# Fitting a nanobody to a nucleic acid binding protein from Methyloglobulus morosus

This site on a Methyloglobulus morosus nucleic acid binding protein poses a mixed chemical problem. Nonpolar side chains, which favor burial, lie among amides and backbone groups that need hydrogen-bond partners once water is displaced. A binder has to accommodate both.

Target sequence: MLLQVTHFLLLNVQLILPMLQIGKINTLKVASRVGSEIYLASPTSVKVLLVDKKPPANCQVGDTLDVFVYVDMDGHLAATTAIPKALVDEVAWLKVVSVNRVGAFLDWGLPKDLLVPFGEQHHELEVGNPYLVRLFLDAQNRILATTKIDKYIADENFGIVKLV

Starting nanobody: QVQLQESGGGLVQAGGSLRLSCAVSGSISSVNQMDWYRQAPGKQRELVASLFGKIPLGYADSVKGRFTITRDNAKNTVYLQMNSLKPEDTAVYYCHAKGAPDSGYGPAVHYWGQGTQVTVSS

Computed backbone of the complex, before any changes:
Amino acid sequence: MLLQVTHFLLLNVQLILPMLQIGKINTLKVASRVGSEIYLASPTSVKVLLVDKKPPANCQVGDTLDVFVYVDMDGHLAATTAIPKALVDEVAWLKVVSVNRVGAFLDWGLPKDLLVPFGEQHHELEVGNPYLVRLFLDAQNRILATTKIDKYIADENFGIVKLV
Amino acid sequence: QVQLQESGGGLVQAGGSLRLSCAVSGSISSVNQMDWYRQAPGKQRELVASLFGKIPLGYADSVKGRFTITRDNAKNTVYLQMNSLKPEDTAVYYCHAKGAPDSGYGPAVHYWGQGTQVTVSS
């Protein structure tokens, strides 16, 4: 409950900002269709590619869509109507689906798995196990996760979270 | 390490223009997002404009249509062009950057300049 209240207050502050919110849900307008590609626009005319394989029914120029906006592997802004299990700045319980040279990868509900870099782990994570993680943006605005969340969780009254 | 230095502030009459500059030095290849914030006396610091690479992510409603954020990669400098200035724009303006941590992975490190004063008279 208190974690949800703290998250709600932070989310409300961000909803006041008139900026494209990377790692969050944004309401964008369908601005153009170029070939098979559909581009959405922010109020400031920033164009973002809709990457959905099957676009939603209300995908005509002028329609609005609620989309998750992120930065892809090539450094481009992308949007999807698929809702991940967690957004940037949230804490969530997510399962490890693979581990490789750079870290552990979590199933968060999107085709591209969510990376927990080794530097963001107290100990190596095991495939098949779920872990409590916080999602964050790196310097290139890519979405990553960390198990180093002690500073975001406080334990005074069971489940209290303090942000430091 | 990234260092930010603002310049271009000053006193200007309402309706005038100023261009703020933010020179970026140090580990500049790790910096992709640059922002301008401002803080008026007695108010909280607010995000004014945000730039991802060369793409503006947005502007505060109070400055939309009047301010423009741009970047000159050859000079490693981010600009805030401020037109049609109003007394309400009076504030200390801060340049902000996200940089990579020393380990190369992890949450972005936030860098701030020391600020430049903009005063808009009636």

The structures are computed rather than measured, as is every verdict on whether a mutation strengthens binding, weakens it or leaves it alone. Numbering runs sequentially along each chain and follows no antibody scheme.

In the starting model, the nanobody's CDR2 loop covers target Leu20, Ile22, Val46, Val71 and Leu77. CDR1 meets the amides of target Gln140 and Asn141, while CDR3 runs alongside target Phe136 to Ala139. Each design is built on and compared with the reference, the best design up to that point.

## Ser30 to Asn, Tyr59 to Val

With asparagine in place of Ser30 and valine in place of Tyr59, the design scores below the reference. Ser30 in CDR1 hydrogen-bonds to target Gln140 through its backbone, so a new amide is not needed for that bond. Tyr59 in CDR2 grazes target Pro18, Met19 and Thr44. The mutant cannot be placed reliably on the target, so its contacts are unknown.

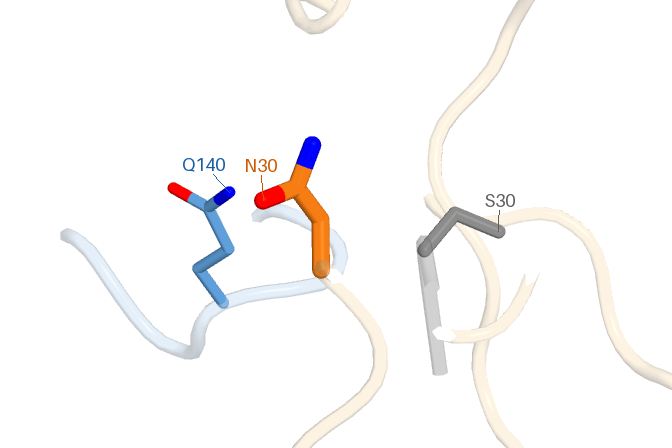
Asparagine (orange) in place of Ser30 (gray), with target Gln140 (blue). The close-ups each come from a single predicted structure, whose polar contacts are dashed; the text follows the consensus of the predictions, so the two can differ.

## Leu57 to Arg, Ala108 to Asn

Arginine in place of Leu57, together with asparagine in place of Ala108, scores below the reference. Both original residues make backbone-to-backbone hydrogen bonds, Leu57 with target Leu20 and Ala108 with target Leu137. Leu57 also rests against target Leu20 and Ile22, where a charge would plausibly be costly to bury, although no dependable model of the mutant complex emerges.

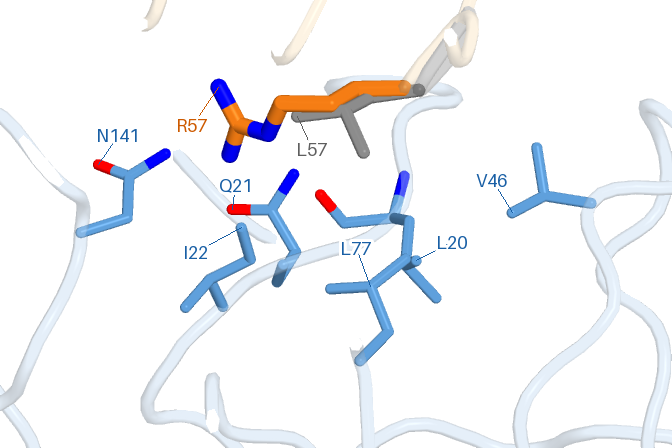
Arginine in place of Leu57, overlaid on the reference pose, with target Leu20, Gln21, Ile22, Val46, Leu77 and Asn141.

## Ser30 to Phe, Gly58 to Val

This design has phenylalanine in place of Ser30 and valine in place of Gly58, and it scores below the reference. Ser30 lies by target Gln140, while Gly58 skims target Pro18, Met19 and Thr44. The mutant's placement is uncertain, but a side chain at 58 could crowd the target or distort the neighboring backbone bond from Leu57.

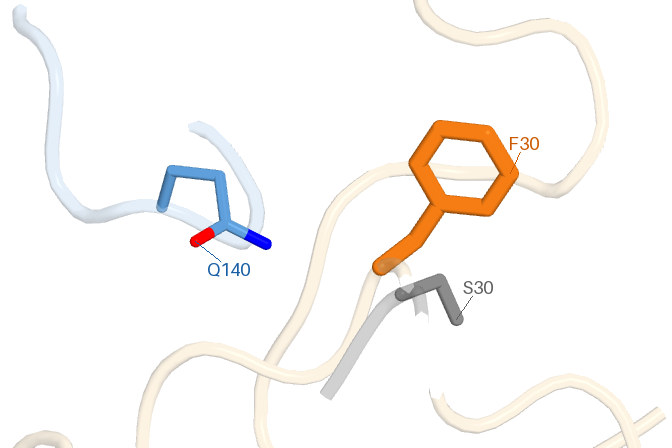
Phenylalanine in place of Ser30, overlaid on the reference pose, with target Gln140.

## Asn32 to Leu, Gly58 to Tyr

Putting leucine in place of Asn32 and tyrosine in place of Gly58 gives a design that scores below the reference. Asn32 hydrogen-bonds to target Gln140, which leucine's side chain cannot do despite its similar size. Tyrosine adds a whole ring where glycine has only hydrogen. Either could matter, and the modelled complex is too uncertain to distinguish them.

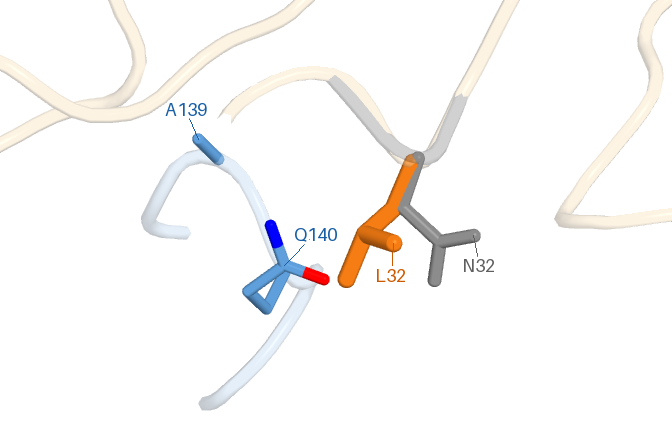
Leucine in place of Asn32, overlaid on the reference pose, with target Ala139 and Gln140.

## Asn32 to Arg, Ala108 to Ser

With arginine in place of Asn32 and serine in place of Ala108, the nanobody scores below the reference. No clear binding arrangement is predicted. Arginine may be too long for the spot beside target Gln140. Serine could keep the backbone bond to target Leu137, but it adds a hydroxyl where alanine fits against target Asp138 and Ala139.

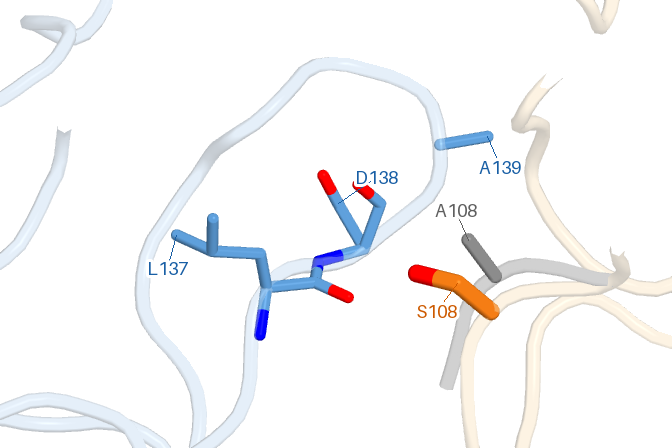
Serine in place of Ala108, overlaid on the reference pose, with target Leu137, Asp138 and Ala139.

## Ser50 to Arg, Ala100 to Arg

Arginine in place of both Ser50 and Ala100 scores below the reference. The original contacts are light: Ser50 in CDR2 brushes target Met19, and Ala100 in CDR3 brushes target Ala139. Neither neighbor offers a countercharge, so long cationic side chains may bring bulk without compensation. Where they would settle is unresolved.

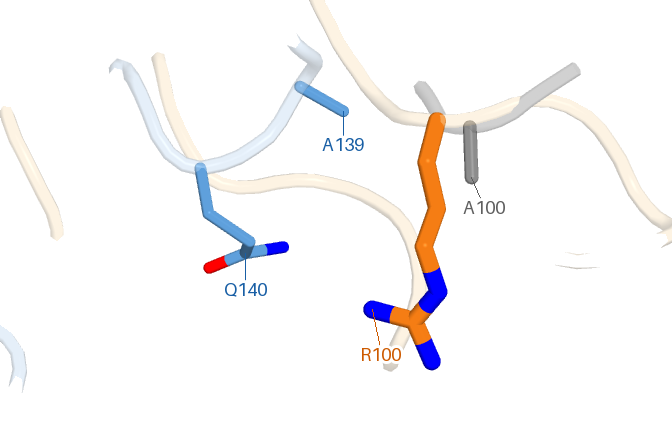
Arginine in place of Ala100, overlaid on the reference pose, with target Ala139 and Gln140.

## Phe52 to Trp

Tryptophan in place of Phe52 scores above the reference and is carried forward. Phe52 in CDR2 lies against target Val71, Leu77 and Asn141. Tryptophan keeps those contacts and also reaches target Gly75. Since this mutation comes alone, the gain belongs to it, probably because the larger ring covers more of a mostly nonpolar patch.

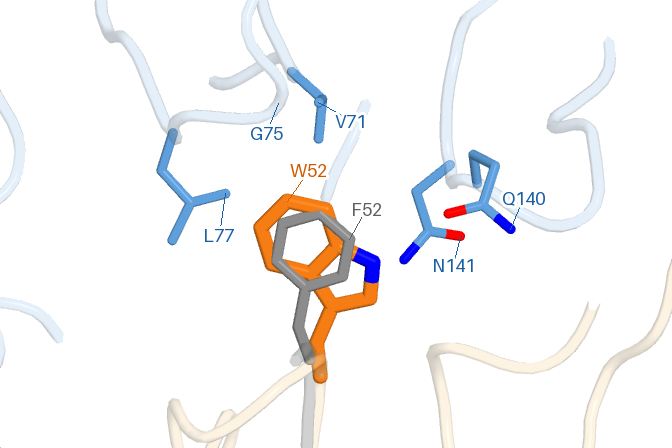
Tryptophan in place of Phe52, with target Val71, Gly75, Leu77, Gln140 and Asn141.

## Ser50 to Asp, Gly106 to Pro

A design with aspartate in place of Ser50 and proline in place of Gly106 scores far below the new reference. Ser50 now sits against target Met19, an unlikely partner for a carboxylate. Gly106 passes lightly over target Glu120, Phe136 and Asp138, and proline would restrict the CDR3 backbone there. Both explanations are inferences, since the mutant has no trustworthy pose.

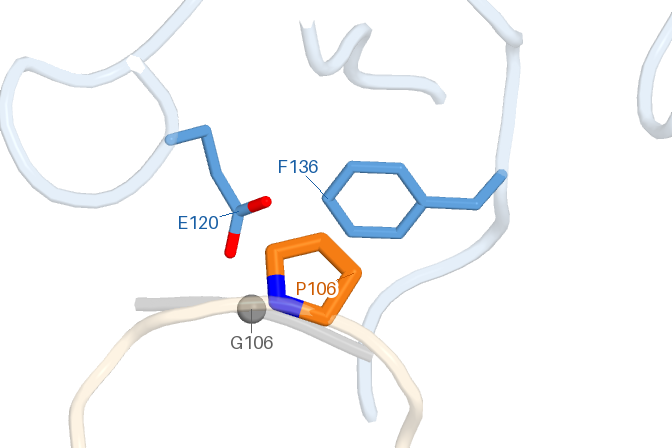
Proline in place of Gly106, overlaid on the reference pose, with target Glu120 and Phe136.

## Ile28 to Val, Trp52 to Leu

Valine in place of Ile28, paired with leucine in place of Trp52, scores far below the reference. Ile28 has no lasting target contact, whereas Trp52 spans target Val71, Gly75, Leu77 and Asn141. Leucine is hydrophobic but lacks a broad, flat face, which may explain the loss. The new contacts are unknown, and an indirect effect of Val28 remains possible.

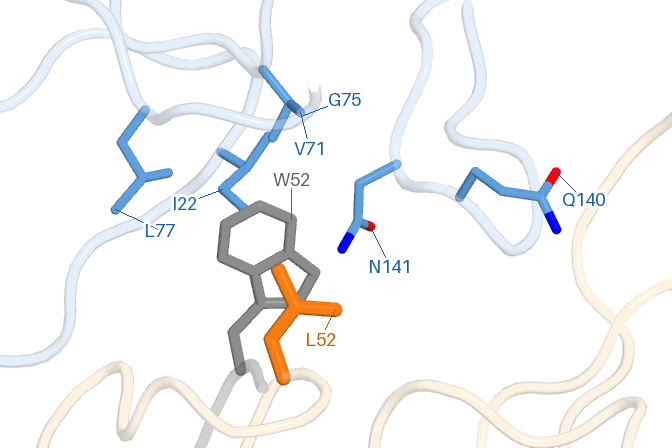
Leucine in place of Trp52, with target Ile22, Val71, Gly75, Leu77, Gln140 and Asn141.

## Ile55 to Leu, Gly58 to His

With leucine in place of Ile55 and histidine in place of Gly58, the design scores far below the reference. Ile55 nestles against target Val46 and Leu77, and leucine's different branching could alter that fit. Histidine may crowd target Pro18, Met19 and Thr44. The prediction settles on no convincing complex, leaving the cause open.

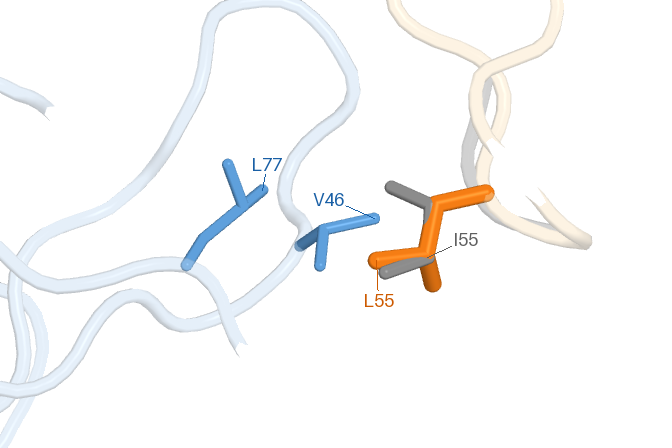
Leucine in place of Ile55, overlaid on the reference pose, with target Val46 and Leu77.

## Trp52 to Gln, Tyr59 to Leu

The combination of glutamine in place of Trp52 and leucine in place of Tyr59 scores far below the reference. It removes one ring from the target's Val71 patch and another that now leans on target Thr44. A flexible polar amide is probably poor cover for that patch, though the mutant's contacts cannot be assigned.

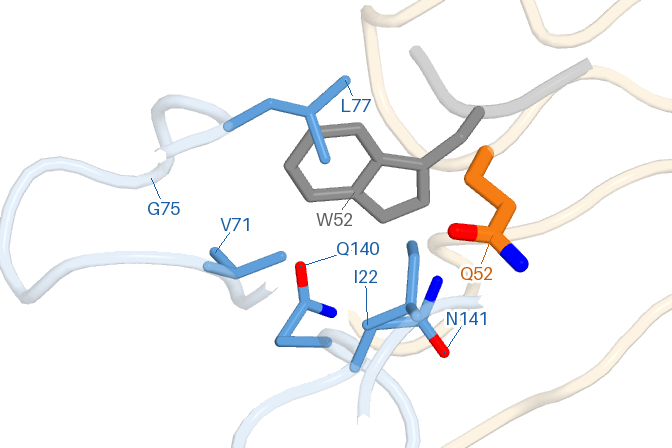
Glutamine in place of Trp52, overlaid on the reference pose, with target Ile22, Val71, Gly75, Leu77, Gln140 and Asn141.

## Ser30 to Ala, Gly58 to Lys

Alanine in place of Ser30 with lysine in place of Gly58 scores far below the reference. Ser30 only grazes target Ala139 and Gln140 here, so losing its hydroxyl looks mild. Suspicion falls more on a long, charged chain near target Pro18, Met19 and Thr44, but neither a single mutant nor a reliable structure confirms this.

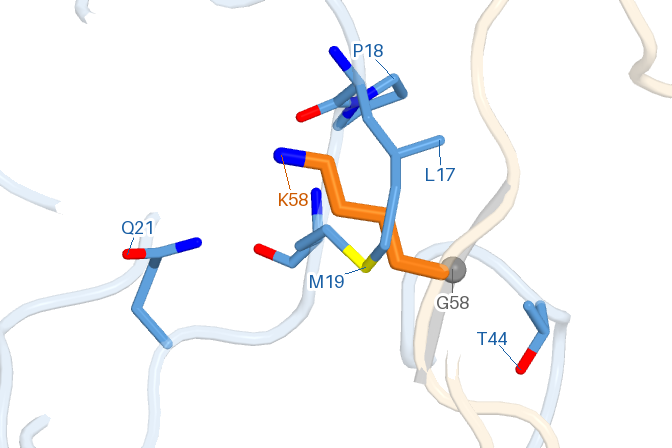
Lysine in place of Gly58, overlaid on the reference pose, with target Leu17, Pro18, Met19, Gln21 and Thr44.

## Trp52 to Ser, Ile55 to Trp

With serine in place of Trp52 and tryptophan in place of Ile55, the nanobody scores below the reference. Its position on the target is uncertain. Serine is too small to cover the surface under Trp52, and a ring at 55, where isoleucine meets target Val46 and Leu77, apparently does not compensate.

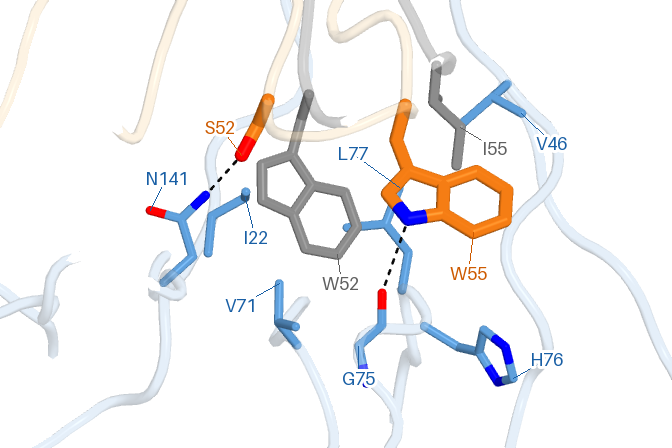
Serine in place of Trp52 and tryptophan in place of Ile55, with target Ile22, Val46, Val71, Gly75, His76, Leu77 and Asn141.

## Val31 to Asp, Pro56 to Leu

This design has aspartate in place of Val31 and leucine in place of Pro56, and it scores above the reference. Both mutations are kept. Val31 has no persistent target contact, while Asp31 just reaches target Gln140. Leu56 retains proline's packing and backbone hydrogen bond with target Thr44, and Trp52 gains contact with target Ile22. Removing proline's constraint may let CDR2 settle better, but neither mutation can be credited alone.

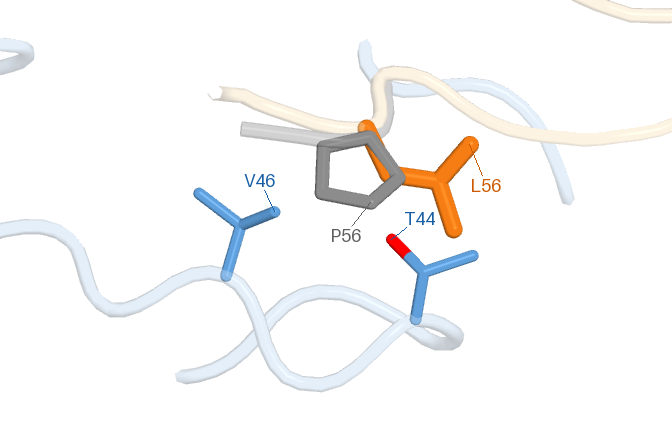
Leucine in place of Pro56, with target Thr44 and Val46.

## Trp52 to Phe, Tyr59 to Phe

Phenylalanine in place of both Trp52 and Tyr59 scores far above the reference, and this design takes over that role. Phe52 keeps target Val71, Gln140 and Asn141 but gives up Ile22 and Leu77. Where Tyr59 only brushes target Pro18 and Met19, Phe59 presses against target Thr44 and hydrogen-bonds to it through the backbone.

The neighbors adjust too. Leu56 trades its Thr44 contacts for a backbone-to-backbone bond with target Val46, Leu57 gains packing against target Ile22, and framework Lys64 meets target Pro43. This suggests that CDR2 reseats as a unit. Tryptophan alone scores above phenylalanine in the starting background, so either the preferred ring depends on its surroundings or Phe59 outweighs a cost at 52.

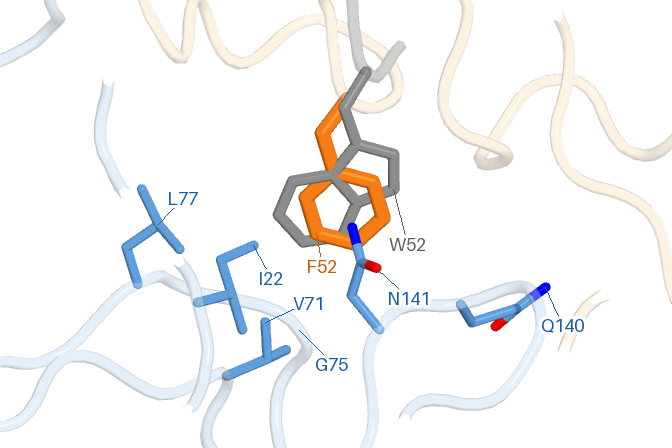
Phenylalanine in place of Trp52, with target Ile22, Val71, Gly75, Leu77, Gln140 and Asn141.

## Asn32 to Tyr, Gly58 to Leu

With tyrosine in place of Asn32 and leucine in place of Gly58, the design scores far below the updated reference. Asn32 now makes only glancing contact with target Ala139 and Gln140, as Gly58 does with target Met19, Thr44 and Ser45. Light contact need not mean spare room, and added bulk may be why no credible complex is found.

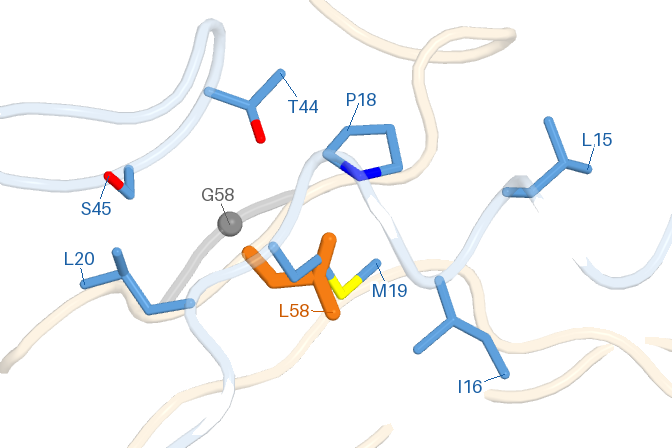
Leucine in place of Gly58, overlaid on the reference pose, with target Leu15, Ile16, Pro18, Met19, Leu20, Thr44 and Ser45.

## Asn32 to Trp

Tryptophan in place of Asn32 scores far below the reference. Asparagine's light touch on target Ala139 and Gln140 disappears, and the ring finds no stable partner. The losses extend into CDR2: Leu56 and Phe59 lose their backbone bonds to target Val46 and Thr44, respectively, and Leu57 loses its packing against target Leu20. A bulky residue in CDR1 thus appears to shift how another loop meets the target.

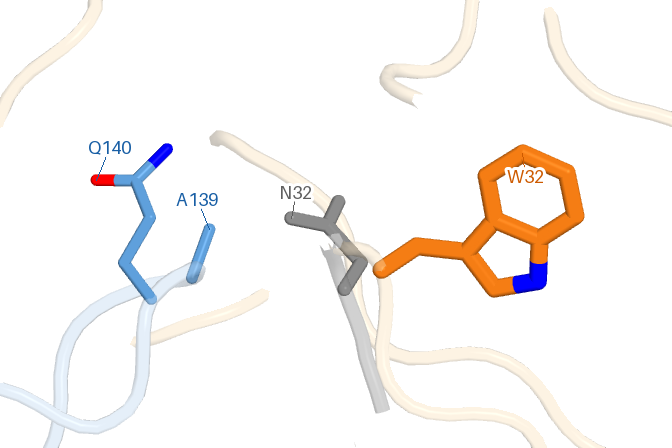
Tryptophan in place of Asn32, with target Ala139 and Gln140.

## Leu57 to Arg, Gly58 to Ser

Putting arginine in place of Leu57 and serine in place of Gly58 yields a design that scores far below the reference. Arginine again replaces the nonpolar partner of target Leu20 and Ile22, and even serine restricts the backbone more than glycine does. Without a well-defined complex, either or both could be responsible.

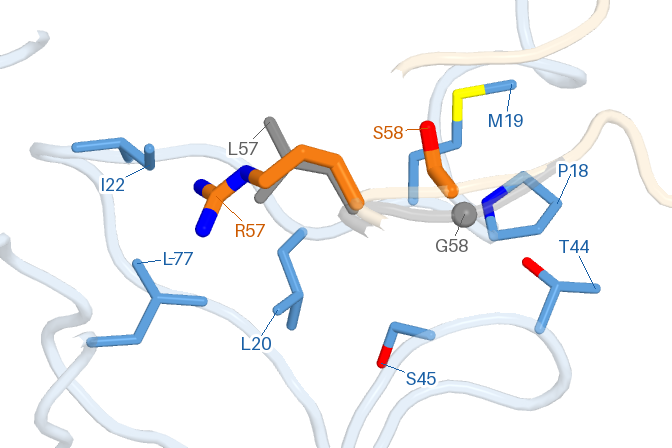
Arginine in place of Leu57 and serine in place of Gly58, overlaid on the reference pose, with target Pro18, Met19, Leu20, Ile22, Thr44, Ser45 and Leu77.

## What the predictions favor

The best design has aspartate in place of Val31, leucine in place of Pro56 and phenylalanine in place of Tyr59, with position 52 back at its original phenylalanine. It scores far above the starting nanobody, and its interface is predicted with confidence.

Final sequence: QVQLQESGGGLVQAGGSLRLSCAVSGSISSDNQMDWYRQAPGKQRELVASLFGKILLGFADSVKGRFTITRDNAKNTVYLQMNSLKPEDTAVYYCHAKGAPDSGYGPAVHYWGQGTQVTVSS

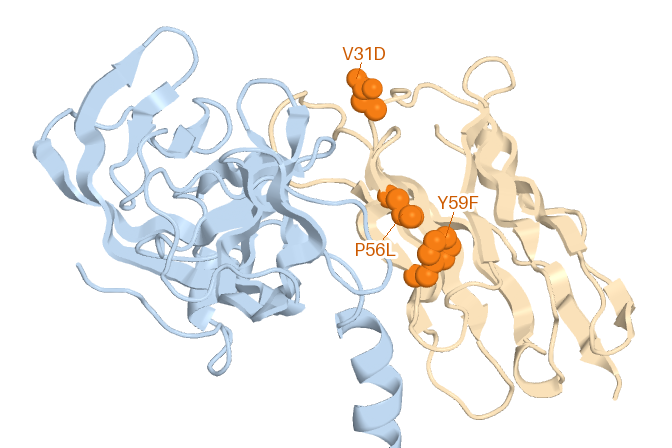
The final complex, with the target pale blue, the nanobody pale orange and the side chains that differ from the start as orange spheres.

The predictions favor a largely hydrophobic CDR2 whose backbone supplies hydrogen bonds. Leu56 pairs with target Val46, Leu57 with target Leu20, and Phe59 with target Thr44. Ile55 covers target Leu77, and Leu57 covers target Leu20 and Ile22. Position 52 does best with an aromatic ring over target Val71 and Asn141, and every improved design keeps glycine at 58 and a ring at 59.

Around this core, Gln33 and Lys98 hydrogen-bond to target Asn141, Pro107 rests on target Phe136, and Ala108 pairs its backbone with target Leu137. Framework Leu47, Asp61 and Lys64 meet target Met19, Pro18 and Pro43, respectively. Apart from Ala108, these residues are never varied, so their importance is inferred from the model alone.

The clearest thing to avoid is tryptophan at 32, where compact asparagine is favored over every replacement tried. Designs also score lower with any side chain tried at 58, a nonaromatic residue at 52, a charge at 50 or arginine at 57, though these warnings all come from paired mutations. For predicted binding, this target favors small residues at those lightly touching positions, 32 and 58, and nonpolar side chains on a CDR2 backbone that lies close enough to hydrogen-bond with its own.